# Binder edits against a bacterial HTH arsR-type protein

The target is a bacterial HTH arsR-type domain-containing protein, or possibly one domain of it.

Target sequence: MKNPARAAALFHALADQTRLDILDELRGGECCVCELTDHLQAGQSRLSFHLKVLKDAGVIVDRRDGRWMYYSLNTDVIEELSGLVESFRLQKRSRRAASCG

Starting minibinder sequence: SLAEMSFDELMKRLRESEDVEEIIDISLQLIIKGLGSGKDRIRKLRRFHRVLHRIAKRKRNERLDKLAAIVWEIINIVQEEQ

Backbone model:
Amino acid sequence: MKNPARAAALFHALADQTRLDILDELRGGECCVCELTDHLQAGQSRLSFHLKVLKDAGVIVDRRDGRWMYYSLNTDVIEELSGLVESFRLQKRSRRAASCG
Amino acid sequence: SLAEMSFDELMKRLRESEDVEEIIDISLQLIIKGLGSGKDRIRKLRRFHRVLHRIAKRKRNERLDKLAAIVWEIINIVQEEQ
Repeated sequence: MKNPARAAALFHALADQTRLDILDELRGGECCVCELTDHLQAGQSRLSFHLKVLKDAGVIVDRRDGRWMYYSLNTDVIEELSGLVESFRLQKRSRRAASCG
Repeated sequence: SLAEMSFDELMKRLRESEDVEEIIDISLQLIIKGLGSGKDRIRKLRRFHRVLHRIAKRKRNERLDKLAAIVWEIINIVQEEQ
């Protein structure tokens, strides 16, 4: 089983409505800060704070294109979180069958 | 649904449940709602941890033990931010 501190950091990063809304927007693909501010009706500085929290936990990744920053979901970390949740529910079977997403 | 239940309603369900899978589902929601409780979050997370730890000991369940350890570490993280 993974380090409880790592698992706790992932839960903490996701435990905010704004951050969950950001992740929901990113399910449809990569977004720049402009698109996120528009879609979420939120200030850029507030979003930048939340994006930093998500990035520091590894939940999202960034890509620079000129002066614009783009964000997307980190599928490896999303799969890590899914596997963590499944390990609480589906003991030894989950390591083979679930493929953890 | 569990996601729409309040922290107190989830705590009541947690105390009443005997099904490990249900306890895990409830506990995952309690983590999220506890962390979202503003100034009350440390107090609520400690209350949740105490109950979950007791359940994990009573059932001698390794998965519940690990979940309680995670909640303990969440409390540490939140306290260090204060």

All structures and outcomes here come from computational prediction, and real binding may differ.

## Mutant 1

Q: The template, meaning the best design so far, is the starting binder, whose position on the target is too uncertain to assign contacts. With D25→E and L28→I in binder helix 2, is it predicted to retain less affinity?

A: Yes, less. The mutant has no reliable placement either. Both edits are conservative, lengthening an acid and moving a hydrophobic branch, and neither is kept.

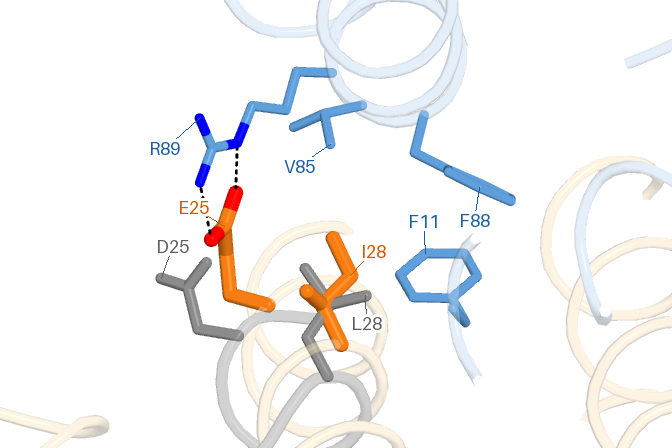
D25→E and L28→I beside target F11, V85, F88 and R89, with old side chains gray, new ones orange and target residues blue. Throughout, dashed lines are the polar contacts of just the one model drawn; the text counts only contacts that most of the models share.

## Mutant 2

Q: Do I70→V and E73→G, at binder helix 4 positions with no established partners, weaken or strengthen predicted binding?

A: They weaken it, and the docking stays uncertain. Glycine tends to destabilize helices and may be the liability, but the pair cannot be separated here.

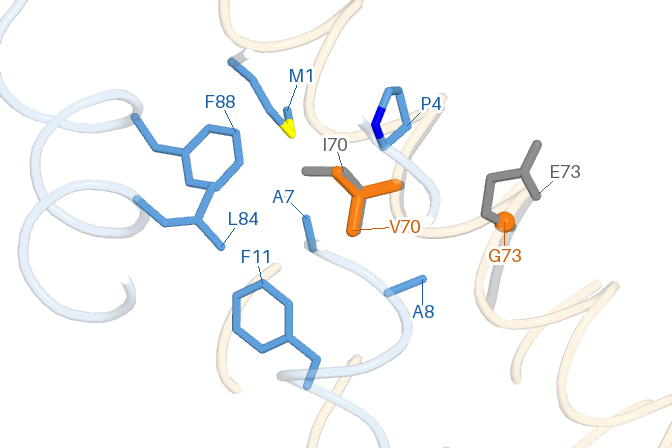
I70→V and E73→G with target residues including P4, A7, A8 and F11.

## Mutant 3

Q: The same two binder positions now take I70→M and E73→F. Should this count as a predicted downgrade from the template?

A: Yes, a downgrade. Flexible methionine and aromatic phenylalanine offer hydrophobic surface, yet no trustworthy interface appears. Adding such surface is apparently not enough here.

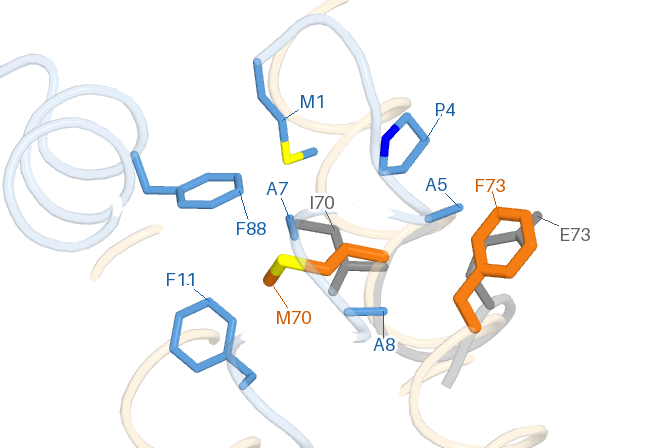
I70→M and E73→F with target residues including P4, A5, A8 and F11.

## Mutant 4

Q: How would modelled binding shift with I24→F in binder helix 2 and I70→K in helix 4, where neither isoleucine has known contacts?

A: It would likely weaken. An aromatic ring needs more room and a lysine is costly to bury, so either could hurt, but the unresolved pose cannot say which.

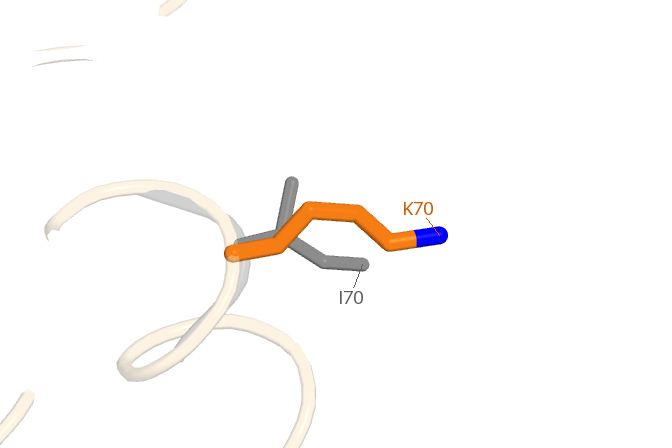
I70→K, with the old binder overlaid on the new pose and no target residue near enough to draw.

## Mutant 5

Q: Were the binder to carry only I31→A, at a helix 2 position whose partners are undetermined, how would it be expected to fare?

A: Likely worse than the template. This loss belongs to a single edit. Although no contacts can be assigned, shrinking isoleucine to a methyl group plausibly removes useful hydrophobic packing.

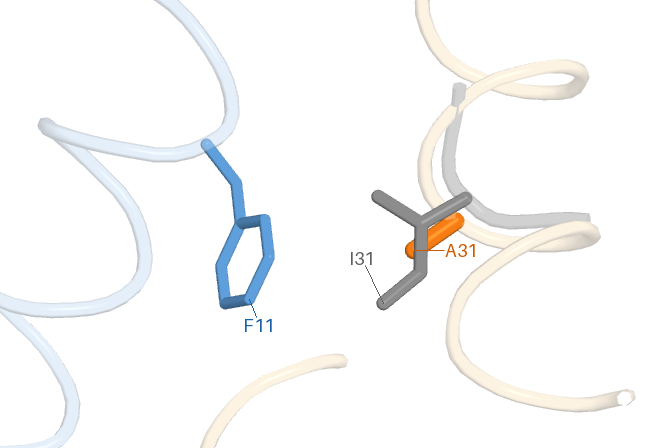
I31→A beside target F11.

## Mutant 6

Q: Binder helix 4 takes L67→V and E81→S, both at sites without dependable contacts. Does this mutant retain less predicted affinity than the template?

A: Yes, it retains less, and its placement remains doubtful. Both replacements are shorter and less favorable in a helix, so reduced reach or stability could be responsible.

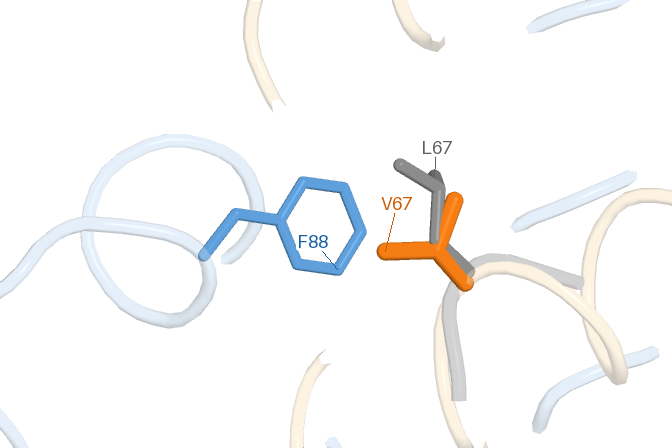
L67→V beside target F88.

## Mutant 7

Q: Neither L28 in binder helix 2 nor R63 in helix 4 has a defined partner. Do L28→A and R63→M weaken or strengthen computed binding?

A: They weaken it. One edit removes hydrophobic bulk, and the other removes a charged hydrogen-bond donor. With no clear binding mode, their shares of the loss are unknown.

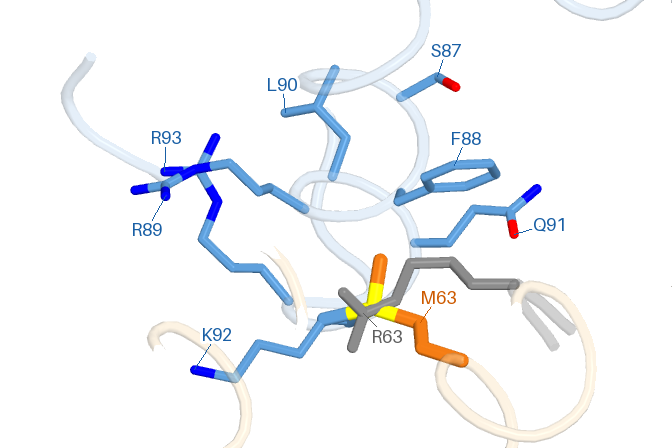
R63→M alongside target residues S87 through R93.

## Mutant 8

Q: Consider E21→D in binder helix 2 and E81→V in helix 4, whose glutamates cannot be placed on the target. Is this a predicted downgrade?

A: Yes, and the complex stays ill-defined. Aspartate keeps the charge on a shorter arm, while valine gives up side-chain hydrogen bonding. Both mutants altering E81 have now lost, though each carries a second edit.

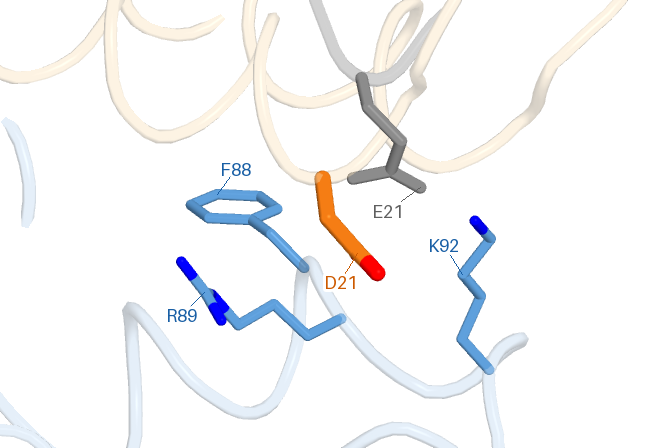
E21→D near target F88, R89 and K92.

## Mutant 9

Q: How would predicted binding shift if the binder took on E21→Y in helix 2 and E73→P in helix 4, again without prior contacts to go on?

A: It would likely weaken, with no credible docking. Proline lacks the backbone hydrogen that a helix needs, making it the natural suspect, so little can be concluded about the tyrosine.

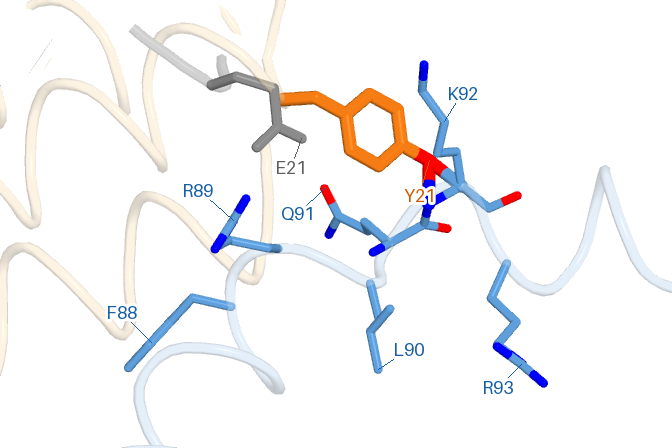
E21→Y alongside target residues F88 through R93.

## Mutant 10

Q: Were the binder to carry D25→Y in helix 2 and E81→S in helix 4, replacing two acids of uncertain role, how would it fare in the prediction?

A: Likely worse than the template. Losing both negative charges could forfeit attraction to basic target residues, although no dependable pose supports that inference.

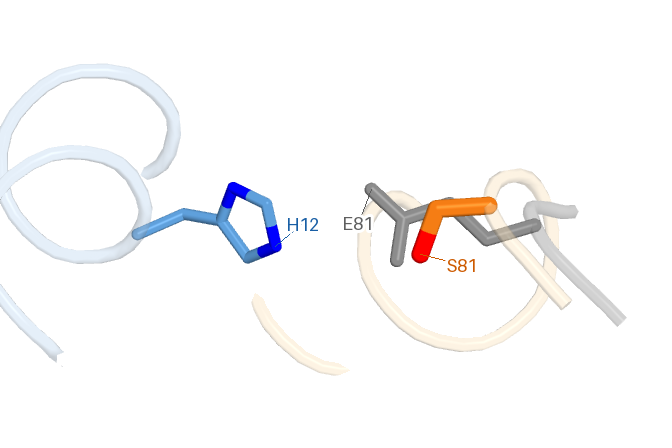
E81→S beside target H12.

## Mutant 11

Q: I70→F is made alone in binder helix 4, where the isoleucine's partners are unresolved. Is the mutant expected to retain less affinity?

A: Yes, less. No settled interface emerges, but the loss is this edit's own. Phenylalanine is also hydrophobic, so its size or flat shape may be the problem.

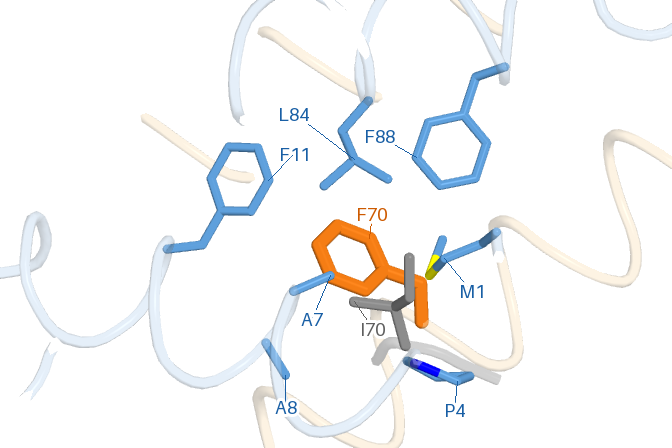
I70→F with target residues including P4, A7, A8 and F11.

## Mutant 12

Q: Do L67→K and I77→V, two binder helix 4 edits at sites with unassigned contacts, weaken or strengthen modelled binding?

A: They weaken it, leaving the arrangement uncertain. A charge replaces one hydrophobic side chain and the other is trimmed, so either might cost nonpolar packing.

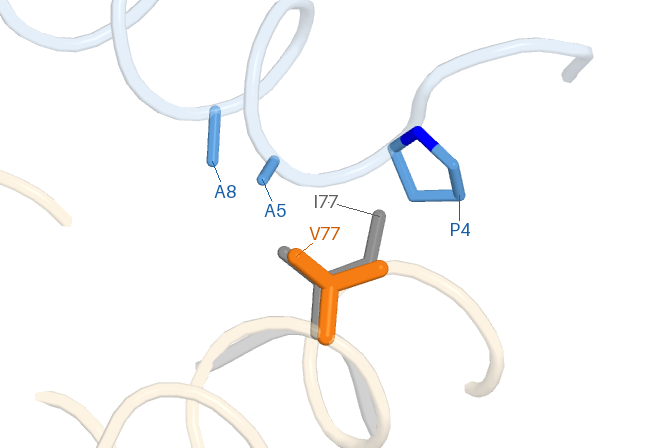
I77→V near target P4, A5 and A8, with the old binder overlaid on the new pose.

## Mutant 13

Q: Should L67→Q alone, at that same unmapped site in binder helix 4, be considered a predicted downgrade?

A: Yes, a downgrade, again without a reliable pose. Valine, lysine and glutamine have all appeared here in losing mutants. Only glutamine is isolated, but the pattern suggests that leucine's hydrophobicity and reach both matter.

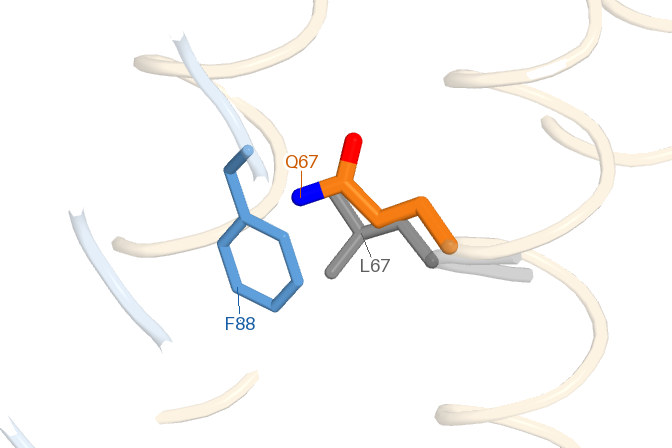
L67→Q beside target F88.

## Mutant 14

Q: The template is still the starting design, with its undefined interface. How would predicted binding shift with E21→I in binder helix 2 and I70→V in helix 4?

A: It would probably strengthen, and a defined pose appears. Binder I21 rests against target R89, while V70 nestles among target P4, A7, A8 and F11.

Isoleucine can cover the nonpolar stem of arginine, and compact valine may let helix 4 sit close to the target's alanines. Neither edit is isolated. I70→V also occurs in the unsuccessful mutant 2, so its companion edit seems to matter. Both edits enter the template.

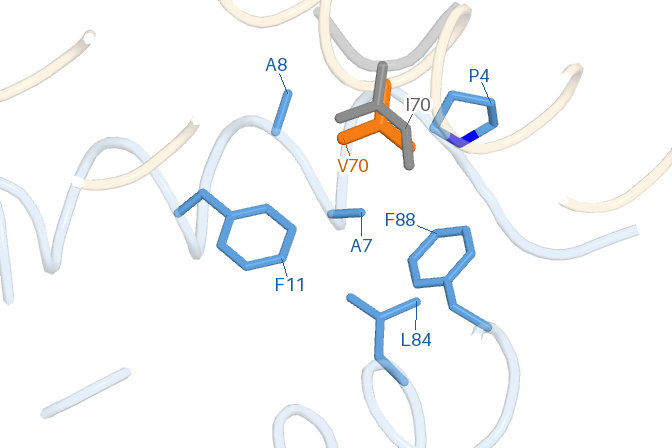
I70→V with target P4, A7, A8, F11, L84 and F88.

## Mutant 15

Q: L35, in binder helix 2, lies against target H12 and A15. Were the binder to carry L35→Q, how would it be expected to fare?

A: Likely far better, and this mutant becomes the template. Q35 touches only A15. Elsewhere, binder D25 loses contact with target R89, and binder I74 with target F11.

These contacts do not explain so large a gain. Possibly a polar amide suits a partly exposed site near a histidine better than leucine does.

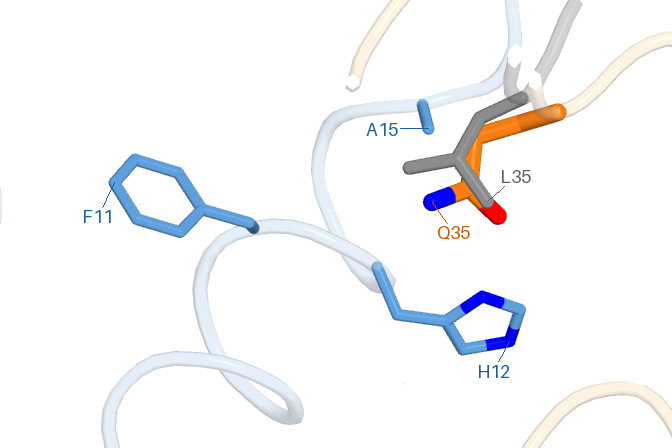
L35→Q with target F11, H12 and A15.

## Mutant 16

Q: In binder helix 4, E73 leans on target P4 and A5, and I77 on target A8 and H12. Does the mutant with E73→A and I77→M retain less predicted affinity?

A: Yes, far less. A73 only grazes target P4 and A8, whereas M77 keeps A8 and H12 and also reaches A9.

Alanine probably leaves the start of the target helix poorly covered, and flexible methionine may hold less firmly than isoleucine. Either edit could drive the loss, and neither is kept.

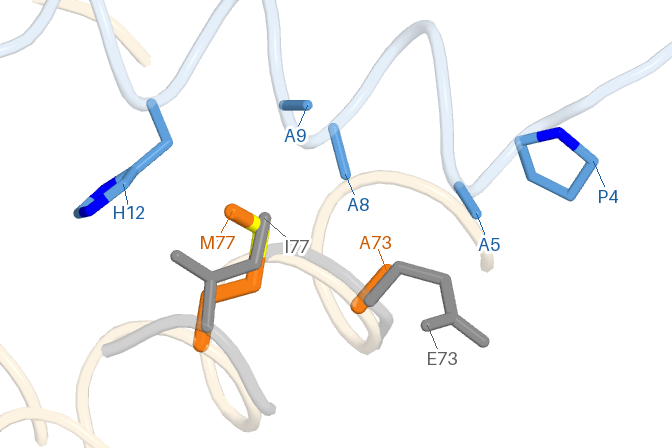
E73→A and I77→M with target P4, A5, A8, A9 and H12.

## Mutant 17

Q: I24, in binder helix 2, contacts target F88 and R89, while I74, in helix 4, contacts target A8. Do I24→V and I74→T weaken or strengthen computed binding?

A: They strengthen it, and both join the template. V24 keeps both partners, T74 merely brushes A8, and binder Q35 now settles against target H12.

Both replacements keep a branch next to the backbone while shedding bulk, which may let the helices seat more snugly. The credit belongs to the pair.

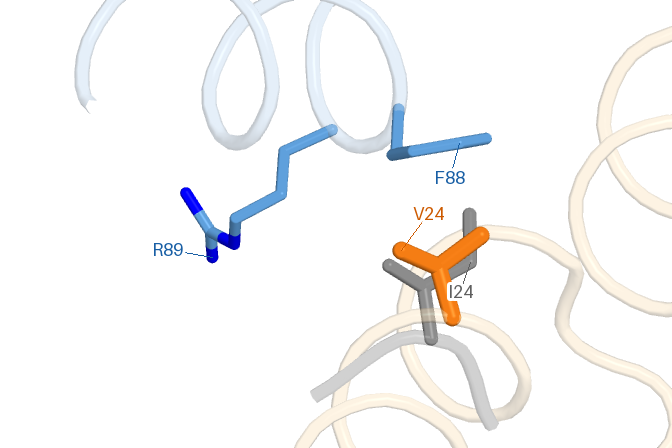
I24→V beside target F88 and R89.

## Mutant 18

Q: Binder G36, in a loop, and H53, in helix 3, make no lasting contact with the target. Would G36→Q with H53→F be a predicted downgrade?

A: No, essentially a lateral move. Q36 skims target A15 and D16, and F53 stays out of the interface. Such a glancing touch probably adds little, and the template is unchanged.

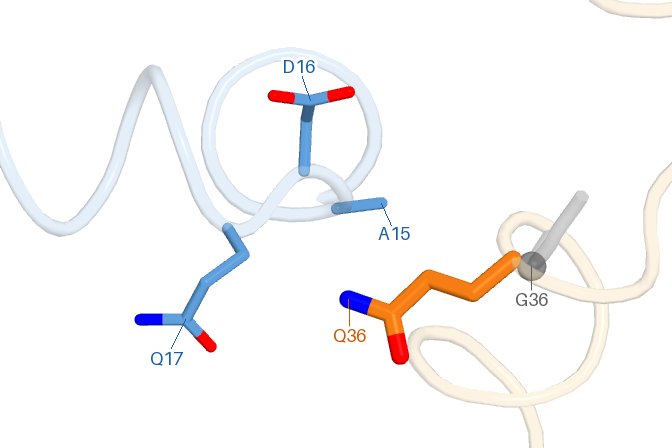
G36→Q near target A15, D16 and Q17.

## Mutant 19

Q: How would modelled binding shift with H53→F alone, at that noncontacting position in binder helix 3?

A: It would probably not shift. Phenylalanine finds no consistent target partner either, which likely explains the indifference. The edit is not adopted.

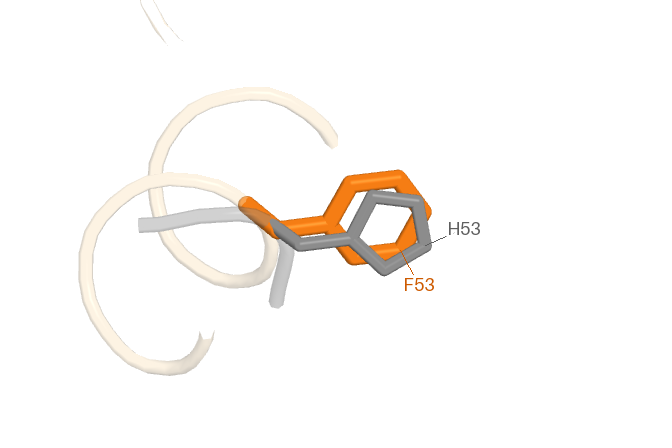
H53→F, with no target residue within drawing range.

## The best design

Mutant 17 is the overall best, carrying E21→I, I24→V, L35→Q, I70→V and I74→T. It is predicted to bind far better than the starting design, with a confidently modelled interface.

Final sequence: SLAEMSFDELMKRLRESEDVIEIVDISLQLIIKGQGSGKDRIRKLRRFHRVLHRIAKRKRNERLDKLAAVVWETINIVQEEQ

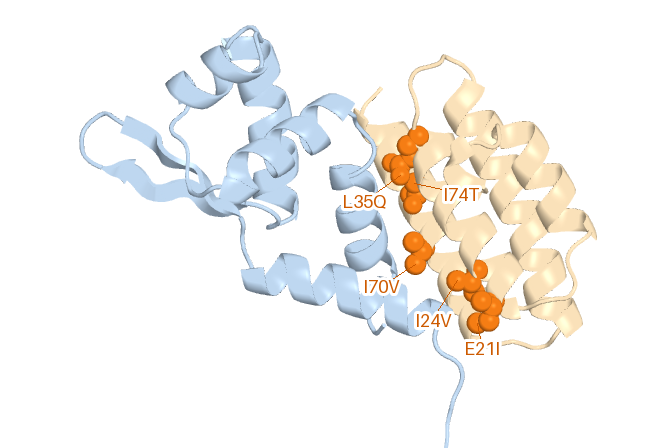
The whole final complex, with the target pale blue, the binder pale orange and side chains that differ from the start as orange spheres.

## What this target wants

The predictions favor binder helices 2 and 4 covering two target stretches, P4 to A15 and F88 to Q91.

The center favors aliphatic side chains of moderate size. Binder L28, I31, I32 and V70 gather around target F11, while V24 and L67 meet target F88. V70 also fits against target P4, A7 and A8, and I77 covers A8, A9 and H12. At the margins, binder I21 now lies against target Q91, and the less prominent position 74 accommodates threonine.

The rim favors polar side chains with reach. In the final model, binder Q35 and E81 hydrogen-bond to target H12, D25 forms a salt bridge with target R89, and R63 hydrogen-bonds to the backbone of target F88 and L90. Binder E73 covers target P4 and A5. Of these residues, only Q35 is supported by a single-edit comparison.

The clearest things to avoid, judged in the uncertainly docked starting binder, are alanine at 31, glutamine at 67 and phenylalanine at 70. Every mutant replacing E73 or E81 also loses, though always with a second edit. Changes at binder positions 36 and 53 offer no predicted gain.